Redesigning a nanobody against thiamine monophosphate synthase

The target is thiamine monophosphate synthase from Fluviicola, an enzyme of vitamin B1 biosynthesis. The nanobody's site on it spans helices and neighbouring loops, mixing hydrophobic, polar and charged residues.

Target sequence: MLIVISDSDFRPDEAVIVNELFQAGLDLFHIRKYGASEEALLKLVDSIDAKNYSKLVLHHDHEWGKSIGLNRFHYSEKDRKTWYEEDWKGMNSECIYSTSVHSVEEYNELANHFSYAFLSPVFDSISKSDYKAVKFDFSKRQNKETKLIGLGGIQADNVNQAIQMGFDGAALLGAIWNNPNPINEWKLCRDVISQFPLRRGIKGEEV

Starting nanobody: QVQLVESGGGLVQPGRSLRLSCAASGYKFRNLAMAWYRQAPGKQRELVASIFHNGITNYADSVKGRFTISRDNGKNTVYLQMNSLKPEDTAVYYCNVRHTDYWGQGTQVTVSS

In silico complex, binder last:
């Protein structure tokens, strides 16, 4: 599984890039635009080829997203805990859910409602030394129900390492949106992943 | 917030046609993704057809080529044209704002053999 997460801001050509990524075999596109209006979000969705609407994952405004026909929703660690406290109110068997975790222990404790979870950060970028990758102990992995997707600092020259650590896939963010050639970067990641004897499927093909 | 009222169900002979209507009120209909579901006695509710706000449609394999979903945003109404009806199409048909808890009360369609 190879996922792309949107930039927090709307970008020129964003939909063009996303459509080209889907043509190249992108599995899922995560829309993370906190504070965006419904009008701006709908404009983005309308600009994506409709055959790929089932591959769009909305990080927020979940009830609105359902009402326009989206069926994939991501819950942050904080939102997941609130959702648990609400006894999973509004959970729909036709929808597919994902979440974020920050430790293997948290991943192991996930309720069996999530198709996959992001575990972050896998790699750091050079900074003031305060943003370092977390060393994850995959020998303690016990969850067999939820796919585990690496997030944080992943790009073509290190995605091999992420898969070798034991991730079922990877999510890209800065490697795409801070790159003058995002389609080429994505294809390099795809080609590296294809060298591993792992099967990566999209759960949204259920229903 | 949204109220859905189905109509157009009834008893028909195999091979005939029916047109179901779903009138929506209390919300901005033109942005909604709408769906028809059906539930036969003793079976789980299943998706029949759906239509996005921009007119893109999807159909269950069992109804492709026979059923047509459409919408009239001026009348806040979604339709299901059901042609070449078969006894297997006998069910209660429900209108729904796709993936939400907004459901109509249902309309019975009976195809007598």

All structures and outcomes here are computed, with effects on binding judged from models of the complex rather than measured. Numbering runs sequentially along each chain and follows no antibody scheme. Each mutant is compared with the parent sequence, meaning the best design so far.

1. Is the R98->W mutant predicted to bind the target less or more avidly than the parent sequence? Result: More avidly, and the replacement is kept. In CDR3, R98 only grazes target K66, S67 and E94, whereas tryptophan rests against target G69. Glycine leaves its backbone exposed, which may suit a flat ring better than a flexible, charged side chain.

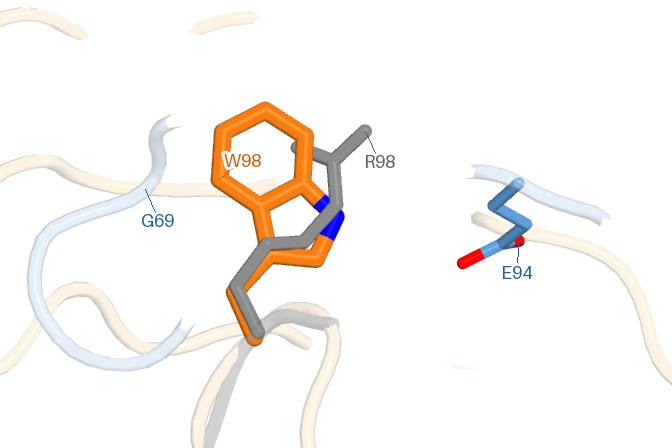
R98->W near target G69 and E94, with the old side chain gray, the new one orange and target residues blue. Each close-up shows one of several predicted models, with close polar atoms joined by dashes; some don't hold up in repeat predictions, and the text doesn't count them.

2. Does Y27->M weaken predicted binding? Result: No, binding looks unaffected, and the parent sequence stays. This CDR1 tyrosine only brushes target E38, and methionine finds no lasting contact, so there is apparently little to lose.

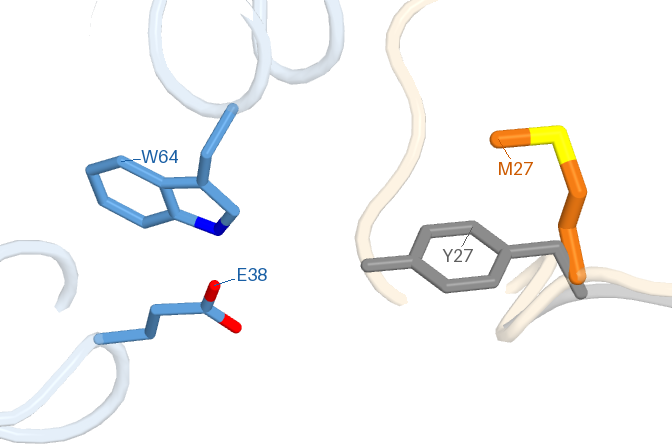
Y27->M with target E38 and W64.

3. True or false: H99->Q changes predicted binding very little? Result: False; it deteriorates sharply, and the mutant is dropped. In CDR3, H99 lies against target K66, G69, N71 and C95 and makes a backbone hydrogen bond with target N92. With glutamine, the nanobody cannot be placed reliably. A flexible amide probably cannot stand in for a ring in this largely loop-lined patch.

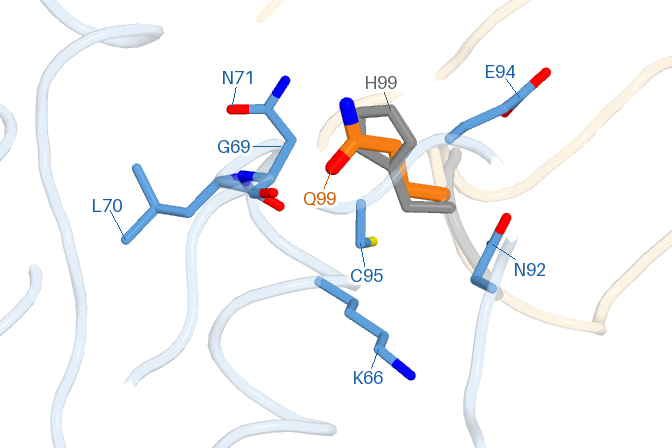
H99->Q among target K66, G69, N71, N92 and C95.

4. Would M34->L, F52->L and H99->F together likely compromise the nanobody's hold? Result: Unlikely; the hold is predicted to tighten, and all three are carried forward. F99 keeps the histidine's contacts and adds target L70 and E94. In CDR2, L52 retains target Y53 but loses G69, while CDR1 position 34 has no steady contact before or after. The larger ring at 99 is a plausible cause, but its effect is not isolated.

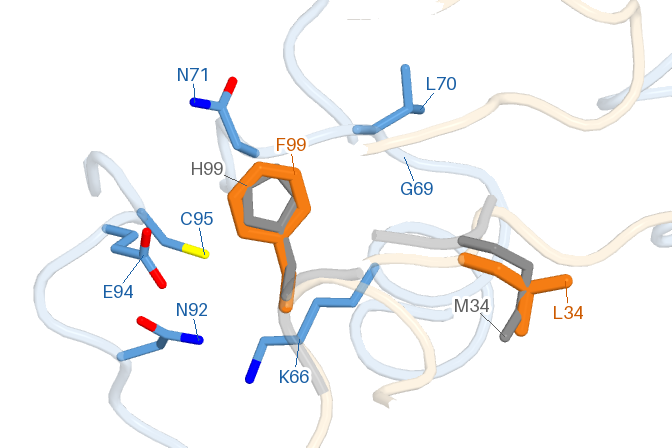
H99->F and M34->L, with target K66, G69, L70, N71 and E94.

5. Should we expect the L32->T mutant to bind less or more avidly? Result: Less avidly in the prediction, so L32 stays. Either side chain at this CDR1 position only skims target S67. Binder Y27 even gains packing and a hydrogen bond with that serine, so the contacts do not explain the loss.

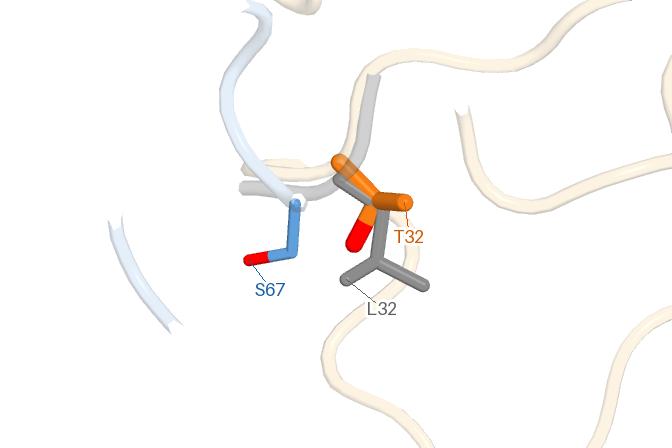
L32->T beside target S67.

6. Does A33->D weaken modelled binding? Result: Yes, severely, and the replacement is discarded. In CDR1, A33 forms a backbone-to-backbone hydrogen bond with target S67 and nestles against target I68. The mutant yields no trustworthy complex. With the backbones so close, there is probably little room for a charged group beside the hydrophobic isoleucine.

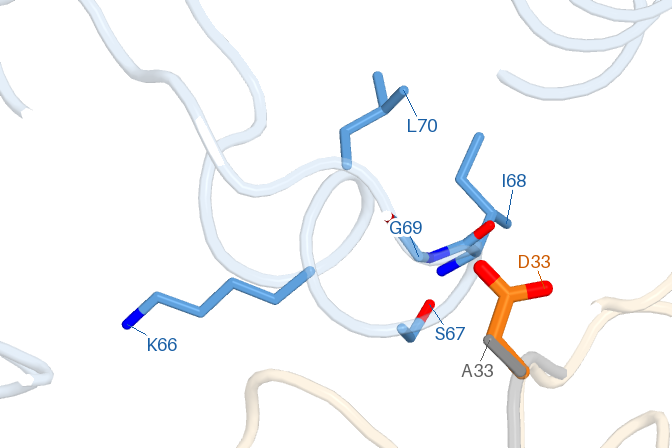
A33->D laid onto the earlier design's pose, with target S67, I68 and G69.

7. True or false: H53->A with F99->M makes little difference to predicted binding? Result: False; it falls steeply, and neither is kept. In CDR2, binder H53 touches target L42 and D46 and hydrogen-bonds to the latter, while F99 covers the patch around target G69. The mutant has no dependable placement. Alanine cannot make that side-chain bond and methionine has no ring, so either or both could be responsible.

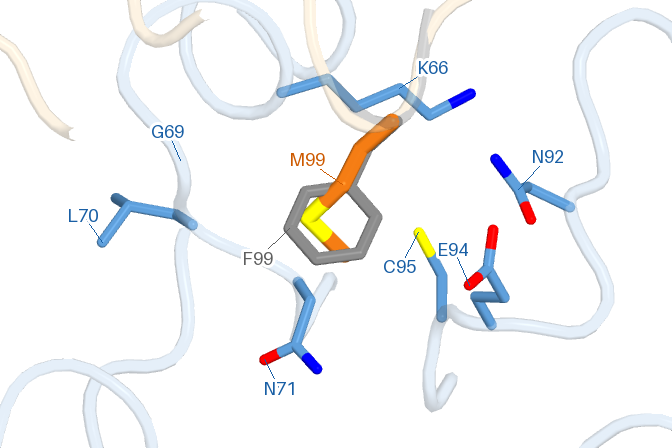
F99->M laid onto the earlier design's pose, with target G69, L70, N71 and C95.

8. Would T100->V likely loosen the nanobody's grip? Result: Yes, the predicted grip is far weaker, so T100 stays. Both residues sit against target K66 and S67 from CDR3, so the contacts leave the loss unexplained. Valine swaps a hydroxyl for a methyl at nearly the same size, which suggests that polarity matters beside this lysine and serine.

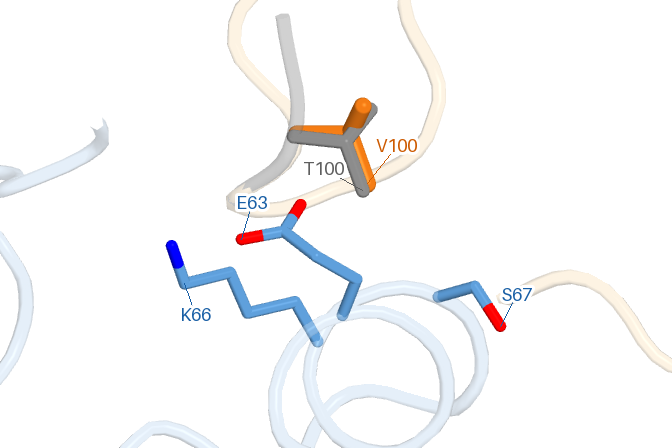
T100->V with target E63, K66 and S67.

9. With L32->V and T100->N, is the nanobody predicted to bind less or more avidly? Result: Far less avidly, and the parent sequence stands. L32 lightly touches target S67 and T100 meets target K66 and S67, but the mutant finds no convincing position. Polarity alone may be insufficient at 100, although the replacement at 32 could also be to blame.

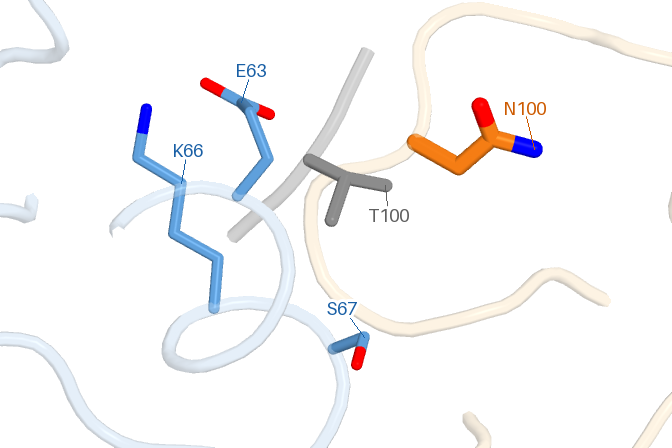
T100->N with target E63, K66 and S67.

10. Do N31->F, H53->R and F99->H together weaken predicted binding? Result: Yes, greatly, and none is retained. In the parent sequence, N31 of CDR1 and H53 both lean on target L42; the mutant's placement is too uncertain to assign contacts. Earlier designs dock with histidine at 99, so crowding by two larger side chains near that leucine is a reasonable suspicion.

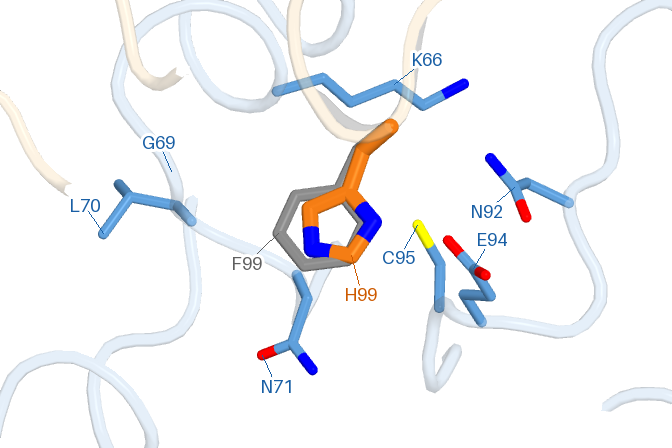
F99->H among target K66, G69, L70, N71 and E94.

11. True or false: N31->I changes predicted binding very little? Result: True, and the parent sequence keeps N31. Isoleucine contacts target L42 just as asparagine does. A more hydrophobic partner for that leucine brings no evident gain.

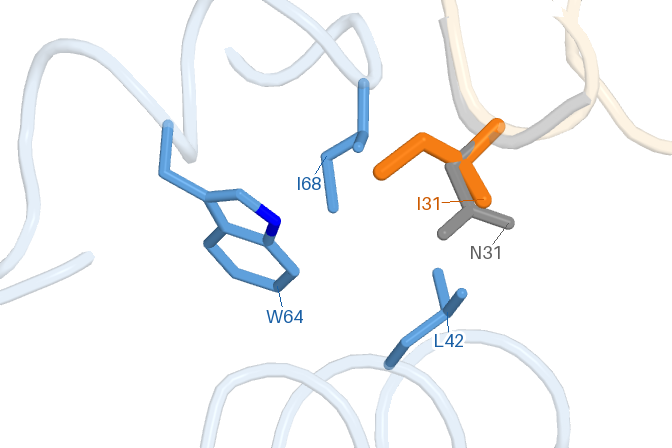
N31->I with target L42, W64 and I68.

12. Would T100->I likely compromise the hold on the target? Result: Yes, the computed hold is much poorer, and the mutant is set aside. Isoleucine keeps target K66 but loses S67, and binder framework residue Y37 stops packing against target E94. As with valine, a hydrocarbon side chain seems ill suited to this polar spot.

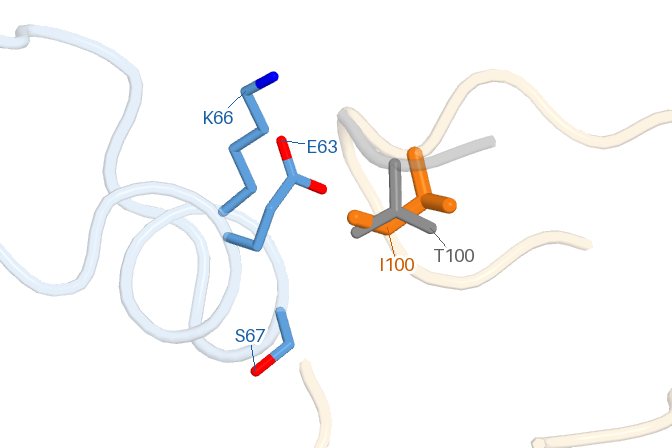
T100->I with target E63, K66 and S67.

13. Is a mutant carrying Y27->F, H53->F and F99->L expected to bind less or more avidly? Result: Far less avidly in the model, so all three are dropped. No reliable complex emerges. Y27 has no steady target contact in the parent sequence, so likelier causes are the loss of H53's hydrogen bond to target D46 and of the ring at 99. Their effects cannot be separated.

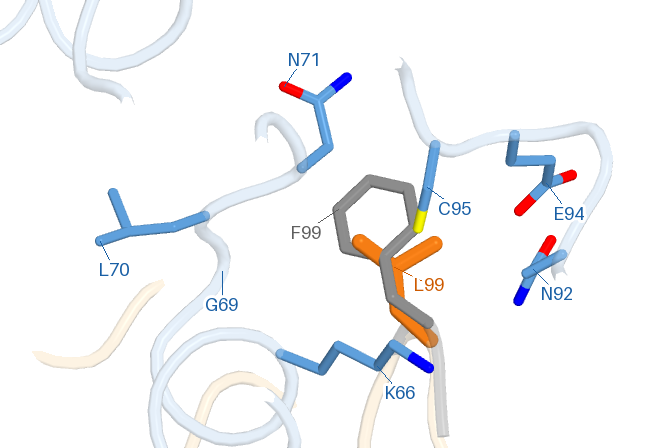
F99->L among target K66, G69, L70, N71 and C95.

14. Does L52->Y with F99->Y weaken predicted binding? Result: No, it strengthens it, and both enter the parent sequence. Binder Y52 keeps target Y53 and regains the contact with G69 that the original phenylalanine makes. Y99 preserves all of F99's contacts, and its hydroxyl may suit the partly polar surroundings. Either tyrosine, or both, could supply the gain.

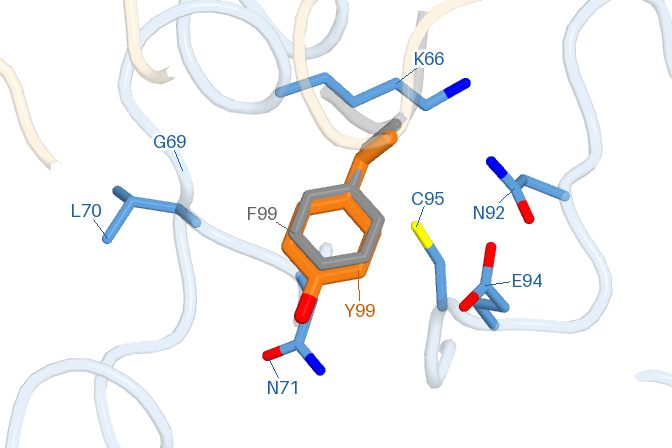
F99->Y among target K66, G69, N71, N92 and E94.

15. True or false: W98->R leaves predicted binding almost unchanged? Result: False; it deteriorates, and W98 stays. Tryptophan now only grazes target K66, S67 and G69, while arginine forms a salt bridge with target E94. These contacts do not account for the outcome, but the preference agrees with the first mutant.

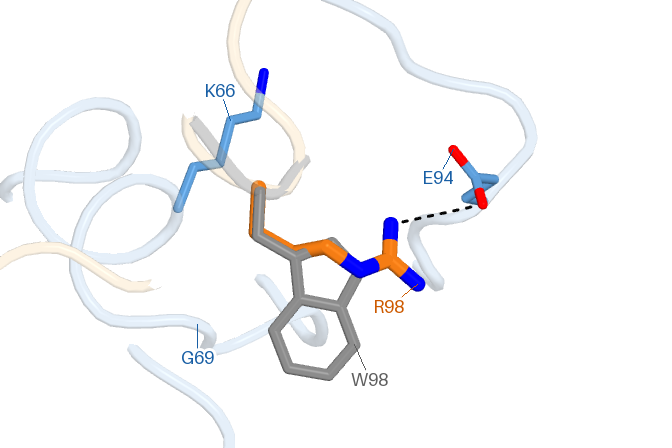
W98->R with target K66, G69 and E94.

The best design carries M34->L, F52->Y, R98->W and H99->Y. Its interface is modelled with confidence, and it is predicted to bind far better than the start.

Final nanobody: QVQLVESGGGLVQPGRSLRLSCAASGYKFRNLALAWYRQAPGKQRELVASIYHNGITNYADSVKGRFTISRDNGKNTVYLQMNSLKPEDTAVYYCNVWYTDYWGQGTQVTVSS

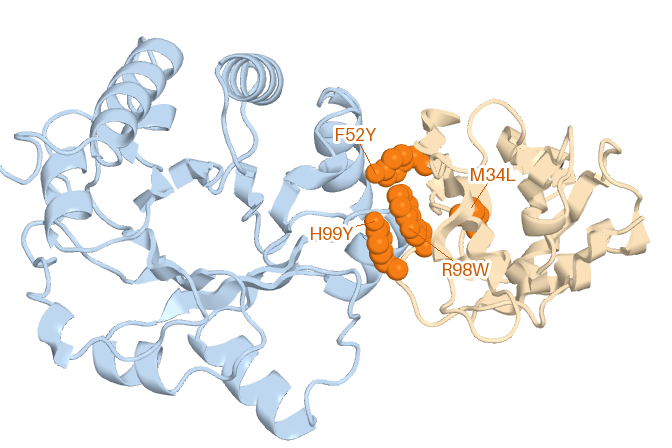
The final complex, with the target pale blue, the nanobody pale orange and side chains that differ from the start as orange spheres.

For this target, the predictions favor an aromatic CDR3: tryptophan at 98, and tyrosine or phenylalanine at 99 against the target patch around G69, L70 and C95. They also favor threonine at 100 beside target K66 and S67, and a small alanine at 33 where the backbones meet. In CDR2, the favored design has a ring at 52 spanning target Y53 and G69, and histidine at 53 bonded to target D46, though neither position is tested alone. Binder Y37, N54, I56 and V97 add contacts but are never varied.

Binder positions 27 and 31 tolerate methionine and isoleucine respectively, although Y27 hydrogen-bonds to target E38 in the final model. The predictions argue against aspartate at 33, threonine at 32, arginine at 98, side chains without a ring at 99, and purely hydrophobic ones at 100.